The surface covered by the binder was a patch of strands and loops on a PKD domain-containing protein from an unclassified Pseudoclavibacter. It offered exposed aromatic rings, acidic side chains and stretches of backbone free to form hydrogen bonds. The binder was a nanobody of 117 residues. All structures and binding effects described here were predicted by computation, and none was measured in an experiment.

Target sequence: MSSLLTPVLCRPCGGGGGGARLTAPAPPRSFTVSDVLTLAPASVSLMAEPSTWSIVGSHTNFFTTATKHTASGTVLGYPVTATFTPVSYRWDSGDGTTRETTTPGASWAALGQEDFTATATSHVYREKATVQASVTVVYTASVTLANGTSIPVTGTLDRASAAVAIELFTADTVITVGDCSEHPQQPRC

Starting nanobody: EVQLVESGGGLVQPGGSLRLSCAASGGTIGNSWVGWFRQAPGKEREFVAAIRWSRRTIAYADSVKGRFTISADNSKNTAYLQMNSLKPEDTAVYYCAKQSSGGSDDWGQGTLVTVSS

Computed backbone of the complex, before any changes:
Amino acid sequence: MSSLLTPVLCRPCGGGGGGARLTAPAPPRSFTVSDVLTLAPASVSLMAEPSTWSIVGSHTNFFTTATKHTASGTVLGYPVTATFTPVSYRWDSGDGTTRETTTPGASWAALGQEDFTATATSHVYREKATVQASVTVVYTASVTLANGTSIPVTGTLDRASAAVAIELFTADTVITVGDCSEHPQQPRC
Amino acid sequence: EVQLVESGGGLVQPGGSLRLSCAASGGTIGNSWVGWFRQAPGKEREFVAAIRWSRRTIAYADSVKGRFTISADNSKNTAYLQMNSLKPEDTAVYYCAKQSSGGSDDWGQGTLVTVSS
Repeated sequence: MSSLLTPVLCRPCGGGGGGARLTAPAPPRSFTVSDVLTLAPASVSLMAEPSTWSIVGSHTNFFTTATKHTASGTVLGYPVTATFTPVSYRWDSGDGTTRETTTPGASWAALGQEDFTATATSHVYREKATVQASVTVVYTASVTLANGTSIPVTGTLDRASAAVAIELFTADTVITVGDCSEHPQQPRC
Repeated sequence: EVQLVESGGGLVQPGGSLRLSCAASGGTIGNSWVGWFRQAPGKEREFVAAIRWSRRTIAYADSVKGRFTISADNSKNTAYLQMNSLKPEDTAVYYCAKQSSGGSDDWGQGTLVTVSS
């Protein structure tokens, strides 16, 4: 297929030379997500608390560290910097439950919450099992050319984490260890 | 990578007591869940108890609550399981495990507890 962007012009009398005038064809009005996939936006991970096992009936806290980030390279012949911005998070708990949030969540410690309490991204399992949990981050993108021109990207890009296996156990009520007089062998005593 | 070594298993009569130890080396255990699991012959592995030292959180399986006590000693980088009022149903290989990054656990080799007359 011949290029549709900028045909070679021959100005001089019978000319060679016209190809040198076309070193940088005009950029497109937009890129698609498939155009920017070649820049390999950052992989995503599911974080879980607890990570490899959890307790039926208690909250398991999920979060991810996906952030706005950039990648540089060549897209359709243009040197570019793409900016990937997370806009939503789809959580698959692995038990048939899915849910979507606009927050990536955070650890209980970062949230200032007790372990096994509810968060915006936590889940309560109902049965003993081993489940495969994952998160899909939905990104939008924009492209900045070498001259600083910003070109929009149409569509969104999904990036799924690897699945994390979580073995689910039944247990009694989770307790917080009391003061040192009750539990003198606890870590802080 | 953390290495875990269990000790303290043995033969004990019903109603007796044992204390299991899980000594860690090559890393600290204080910020992770450290747990005890057990497996009797022909049965699936089951959860016994776990502690998250830095967060002061403990969980017990229903079958051991009130009889078993999990604890940790930061100065020795060691977790413990005190097992009292032992029953024949408690006979199993007991494993210590520490949760690590990347969704895998570090496991000890196990220590056998036999509760029998």

Residues are numbered sequentially along each chain, without an antibody numbering scheme. Both chains had a tryptophan at position 53, so the target's W53 should be kept distinct from the binder's.

The first design carried D105R in CDR3, where the aspartate had rested against the target's T52 and hydrogen-bonded to it. Predicted binding was on par with that of the starting nanobody, which was retained. The arginine found no lasting partner, and the binder's Q99 also lost its contacts with the target's S51, T52 and W53. The contacts do not explain why these losses cost so little.

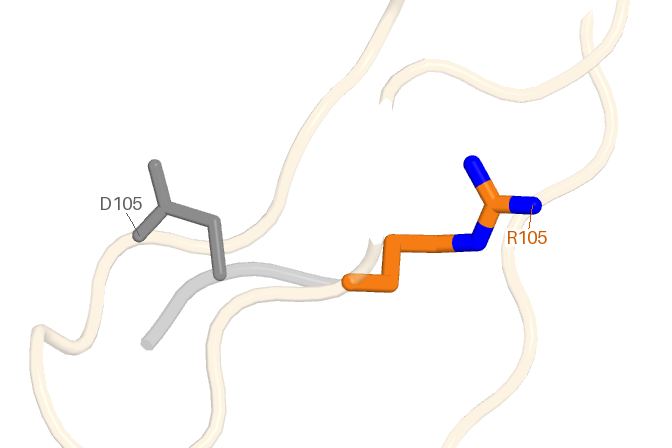
D105R, with the old binder laid onto the new pose, shows the old side chain in gray and the new in orange; target residues, blue in these close-ups, are too distant to appear here. In every panel, a dashed line is a polar contact in that particular model; some don't hold up in repeat predictions, and the text doesn't count them.

W33F changed a CDR1 tryptophan that lay against the target's P50, W53 and F116. With W33F in place, the binder was predicted to outbind the starting nanobody, and it became the best design so far. Phenylalanine kept those neighbors and also reached the target's D115, while the binder's Q99 traded its hydrogen bond to T52 for one to the target's W53 backbone. The smaller ring probably fitted more comfortably among the proline and aromatic side chains.

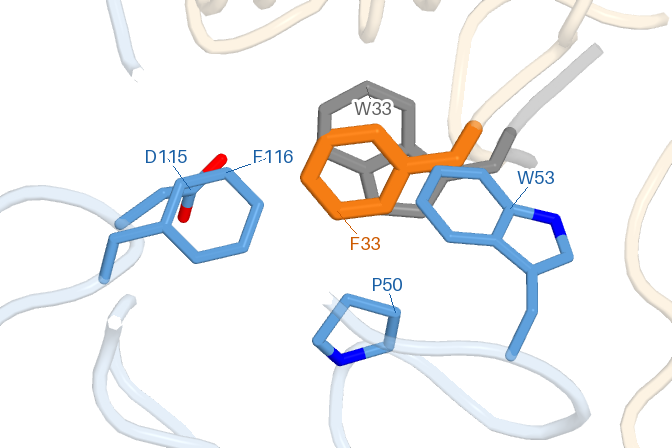
W33F is shown with the target's P50, W53, D115 and F116.

I51N, W53N and R55W were introduced together in CDR2. The binder's I51 and W53 had no persistent contacts, but R55 lay against the target's W108, A109 and D115, formed a salt bridge with D115 and hydrogen-bonded to the Q113 backbone. The combination yielded a binder expected to grip less firmly than the best design so far. The pose moved, neither asparagine engaged, W55 only grazed the target's D179 and R188, and the binder's T57 left D115 and F116. Losing the arginine was a plausible cause, although it was not isolated here.

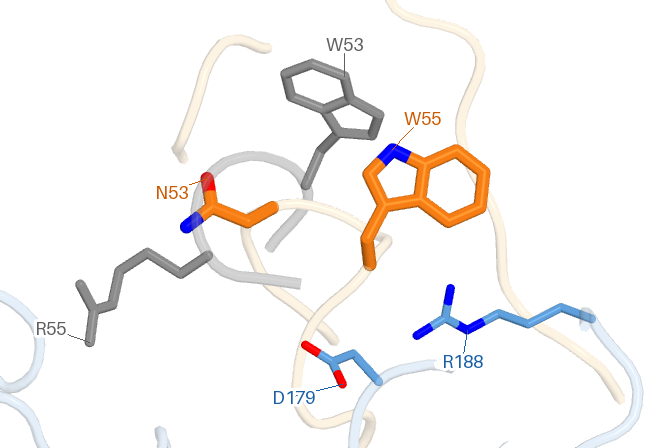
R55W and W53N are shown with the target's D179 and R188, the old binder laid onto the new pose.

Another design combined R52T, I58R and D105Y. In CDR2, R52 had formed salt bridges with the target's E49 and D115, and I58 had paired backbone to backbone with V174; in CDR3, D105 had bonded to T52. In the prediction, this variant engaged the target far less strongly than the best design so far. No reliable pose emerged, so new contacts could not be assigned. Removing a positive charge from between acidic residues may have mattered, but any of the mutations could have contributed.

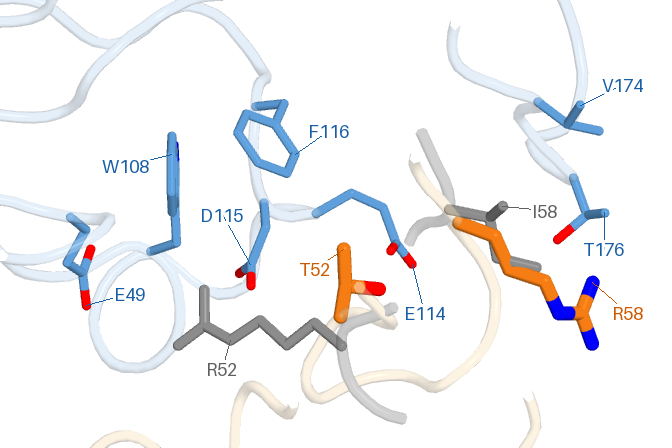
I58R and R52T are shown with the target's E49, W108, E114, D115, F116, V174 and T176.

R55L replaced only the arginine that spanned the target's W108, A109, Q113 and D115. Here the mutation lowered predicted binding. Leucine still touched D115 but made neither the salt bridge nor the backbone hydrogen bond, and it no longer reached W108 or A109. The site seemed to need both features of arginine: a long chain for packing and a charged tip that donates hydrogen bonds.

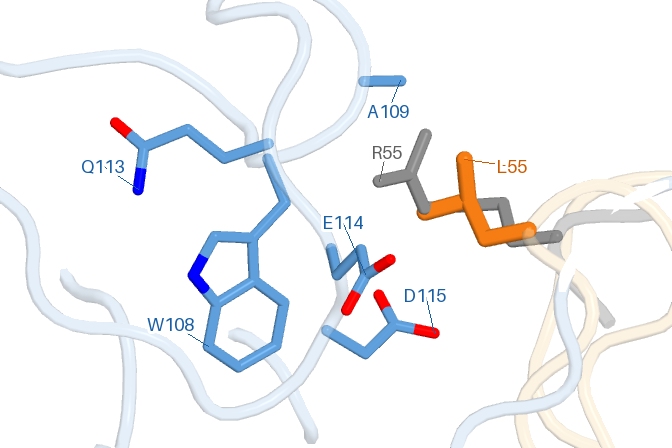
R55L is shown with the target's W108, A109, Q113, E114 and D115.

F33G removed the ring that sat among the target's P50, W53, D115 and F116. The resulting binder was predicted to be far looser than the best design so far. Glycine made no lasting contact, the pose changed, and the binder's R52 and R55 lost their links to the target's E49 and Q113, respectively. The ring therefore appeared both to fill a hydrophobic space and to hold the binder where its polar groups could meet their partners.

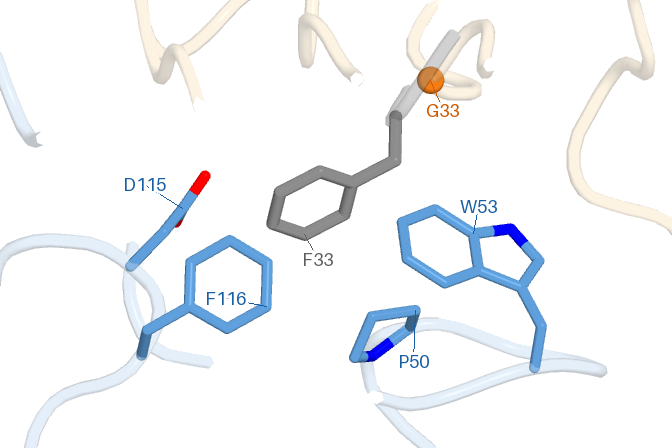
F33G is shown with the target's P50, W53, D115 and F116.

Q99L altered a CDR3 glutamine that touched the target's P50 and W53 and hydrogen-bonded to the backbone of S51 and W53. With leucine there, the binder appeared in the model to underperform the best design so far. L99 kept only the packing against the target's W53. The binder's S101 gained a backbone bond to A48, but R55 lost its packing on the target. Exposed backbone needs polar partners, which probably made a purely hydrocarbon side chain a poor fit.

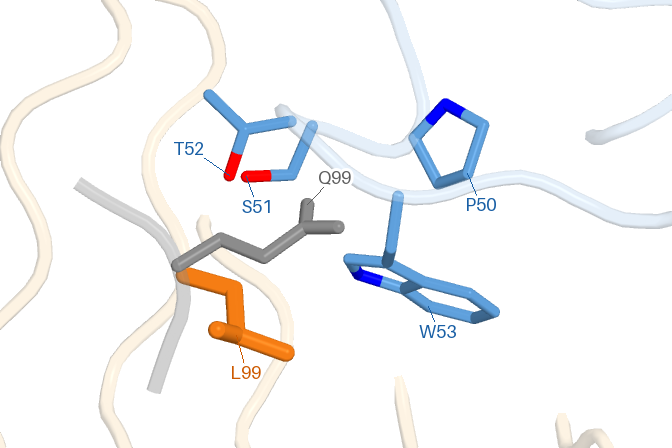
Q99L is shown with the target's P50, S51, T52 and W53.

R52Y, T57P and G103N came as a group. R52 had bridged the target's E49 and D115, T57 in CDR2 had hydrogen-bonded to D115 and lain against it and F116, and G103 in CDR3 had just brushed T52. Together they yielded a far weaker predicted grip than that of the best design so far. In a displaced pose, Y52 merely rested on D115 and P57 skimmed V174 and I175. N103 bonded to the target's L46 and A48 backbone and touched V164, but this apparently could not offset the polar contacts lost around D115.

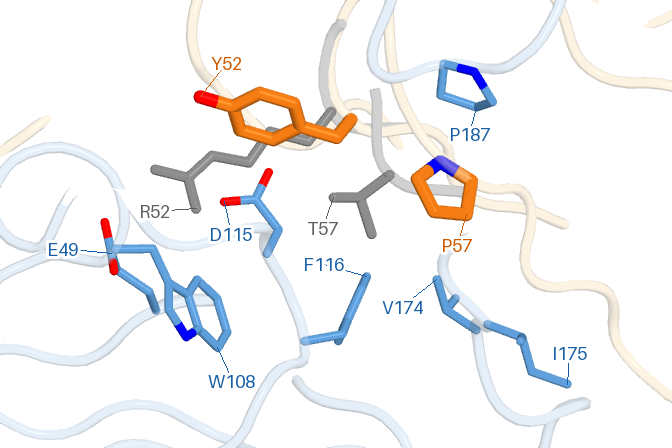
T57P and R52Y are shown with the target's E49, W108, D115, F116, V174, I175 and P187.

R52P changed only the arginine paired with the target's E49 and D115. This variant was computed to engage the target far less strongly than the best design so far. Proline touched D115 without balancing its charge, the binder shifted, and R55 and T57 lost their hydrogen bonds to the target's Q113 and D115. Proline may also have distorted the loop, but every design lacking R52 fared very poorly, which suggested that its salt bridges anchored the interface.

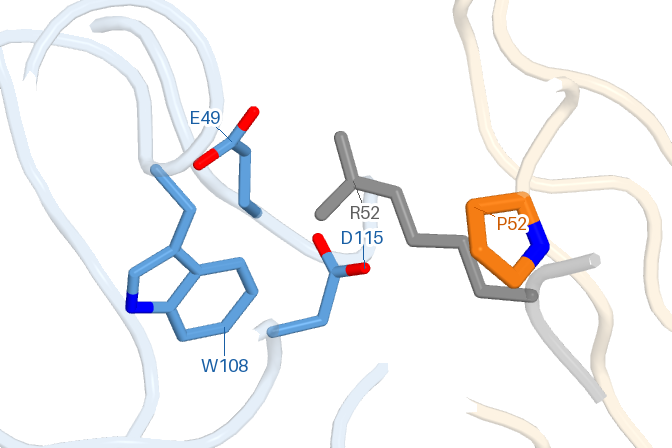
R52P is shown with the target's E49, W108 and D115.

F33Y, W53N and R56H were tested together. F33 had occupied its site among the target's P50, W53, D115 and F116, the binder's W53 had no regular partner, and R56 in CDR2 had paired with the T176 backbone and touched G178. Here the mutations kept predicted binding steady, and the best design so far stayed in place. Tyrosine preserved the aromatic packing and hydrogen-bonded to D115, while the binder's T57 lost its own bond to that residue. H56 kept the backbone pairing and bonded to the target's R188, which N53 barely reached. Gains and losses may have canceled.

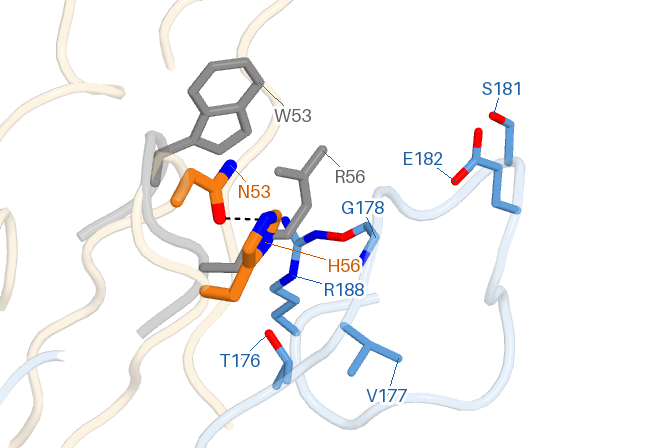
R56H and W53N are shown with the target's T176, V177, G178, S181, E182 and R188.

Q99D put a shorter, acidic side chain in place of the glutamine lying along the target's P50, S51 and W53. The binder was predicted to be tighter and became the best design so far. Aspartate kept the packing on P50 and W53 and the bond to the S51 backbone, while its own backbone now bonded to S51 and T52. The pose adjusted, bringing the binder's F33 to W108, E44 to K128 and R45 to F169, although F47 left the target's W53 and F169. A short polar side chain probably let CDR3 draw closer to the target's loop.

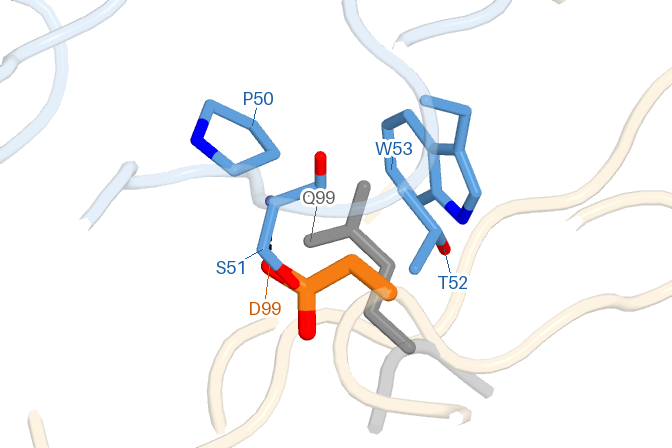
Q99D is shown with the target's P50, S51, T52 and W53.

T57S removed a methyl group from the threonine that hydrogen-bonded to the target's D115 and lay against it and F116. With T57S in place, the binder was predicted to match the best design so far, and the mutation was not carried forward. Serine kept its contacts with D115 but no longer touched F116, suggesting that the methyl group's packing added little.

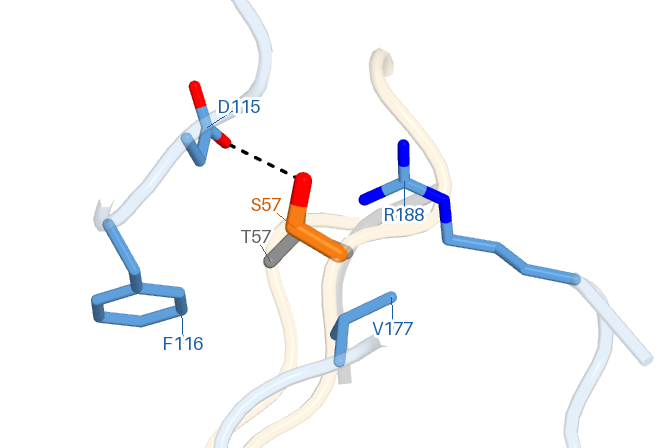
T57S is shown with the target's D115, F116, V177 and R188.

F33V, V34A and A50G each shortened a side chain. F33 had been surrounded by the target's P50, W53, W108, D115 and F116, whereas V34 in CDR1 and A50 in CDR2 had only grazed the target's W53. The set yielded a binder expected to grip far less firmly than the best design so far, and the model could not place it with confidence. Loss of the ring was a likely factor, given the glycine result, though the other mutations might have unsettled the nanobody itself.

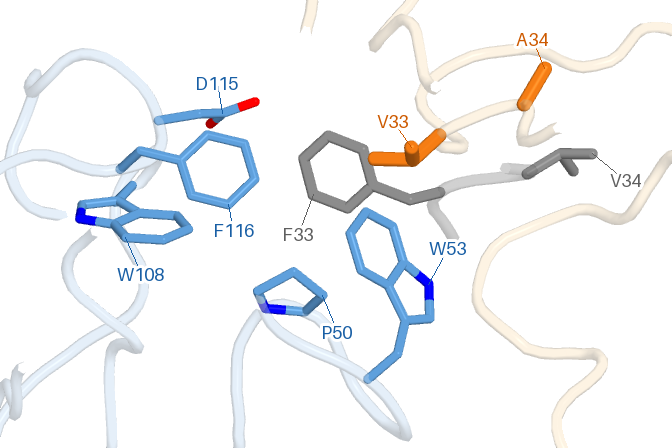
F33V and V34A are shown with the target's P50, W53, W108, D115 and F116.

F33N set a small amide in the same ring's place among the target's P50, W53, W108, D115 and F116. The variant's modelled engagement was far weaker than that of the best design so far. Asparagine made only glancing contact with P50, W53 and D115. The binder's R55 lost packing on W108 and D115, and T57 lost its hydrogen bond. Asparagine was presumably too small and too polar to stand in for an aromatic ring.

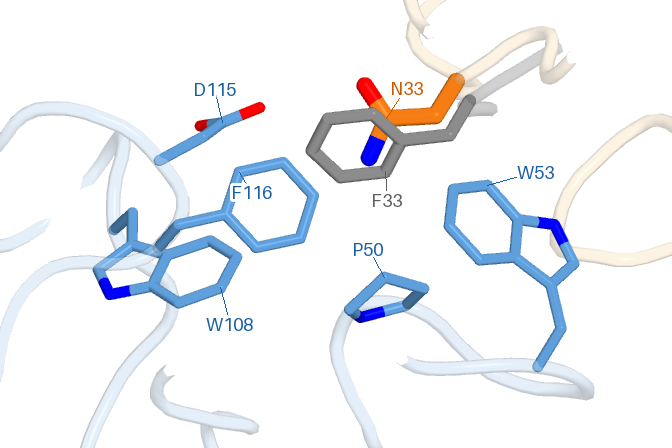
F33N is shown with the target's P50, W53, W108, D115 and F116.

I58T, S100G and G103L spanned CDR2 and CDR3. I58 had lain against the target's V177 and paired with its backbone, while S100 had brushed S51 and T52, and G103 had brushed T52. Here the mutations raised predicted binding, and this became the best design so far. The G100 backbone hydrogen-bonded to the target's S51 and T52, and L103 settled on A165. T58 only skimmed T176 to G178, and the binder's Y60 and D62 lost backbone bonds to I175 and T173. Glycine's flexibility and leucine's added packing may have outweighed those losses, but no mutation could be credited separately.

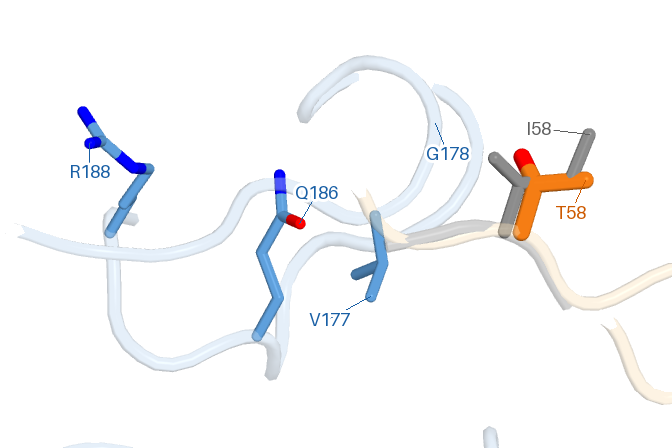
I58T is shown with the target's V177, G178, Q186 and R188.

T57I exchanged the threonine touching the target's D115 and F116 for a branched residue without a hydroxyl. The binder was predicted to be looser than the best design so far. Isoleucine touched D115 but could not hydrogen-bond to it, and the binder's R55 lost packing on A109 and D115. Since serine had been tolerated, a small side chain with a hydroxyl seemed to suit this acidic neighbor.

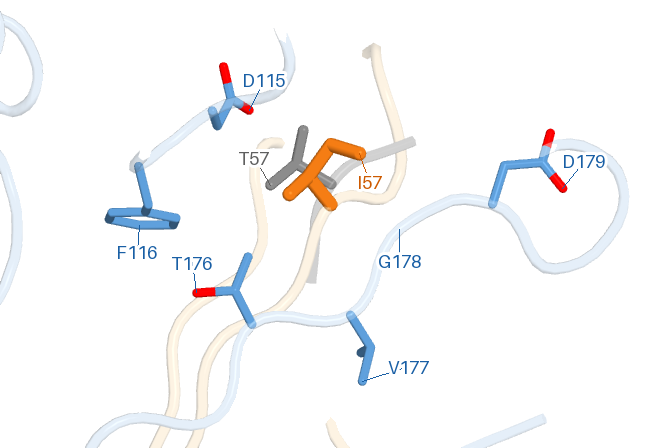
T57I is shown with the target's D115, F116, T176, V177, G178 and D179.

The best design overall carried W33F, I58T, Q99D, S100G and G103L. It was predicted to bind far better than the starting nanobody, and its interface was modelled with confidence.

Final nanobody: EVQLVESGGGLVQPGGSLRLSCAASGGTIGNSFVGWFRQAPGKEREFVAAIRWSRRTTAYADSVKGRFTISADNSKNTAYLQMNSLKPEDTAVYYCAKDGSGLSDDWGQGTLVTVSS

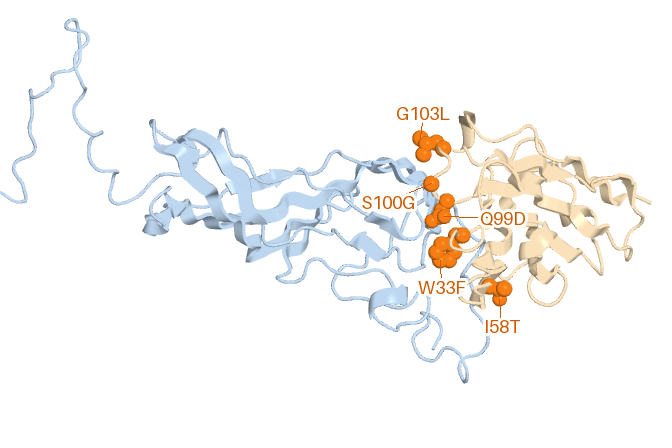
The whole final complex shows the target in pale blue, the binder in pale orange and the side chains that differ from the start as orange spheres.

The predictions favored an aromatic ring at binder position 33, set among the target's P50, W53, W108 and F116. Phenylalanine did better than tryptophan, and tyrosine was tolerated in a combined design. Around the target's D115, they favored arginine at 52 to reach E49 as well, arginine at 55 to reach W108 and the Q113 backbone, and threonine or serine at 57. Along the target's P50 to W53, they favored aspartate at 99. Glycine at 100 and leucine at 103 were supported only as a set with threonine at 58. The framework's F37, F47 and W107 added hydrophobic contacts in the final model, but were never varied.

The changes to avoid, by the same predictions, were small or nonaromatic residues at 33, loss of either arginine, and hydrocarbon side chains at 57 or 99, where the target offered hydrogen-bonding partners.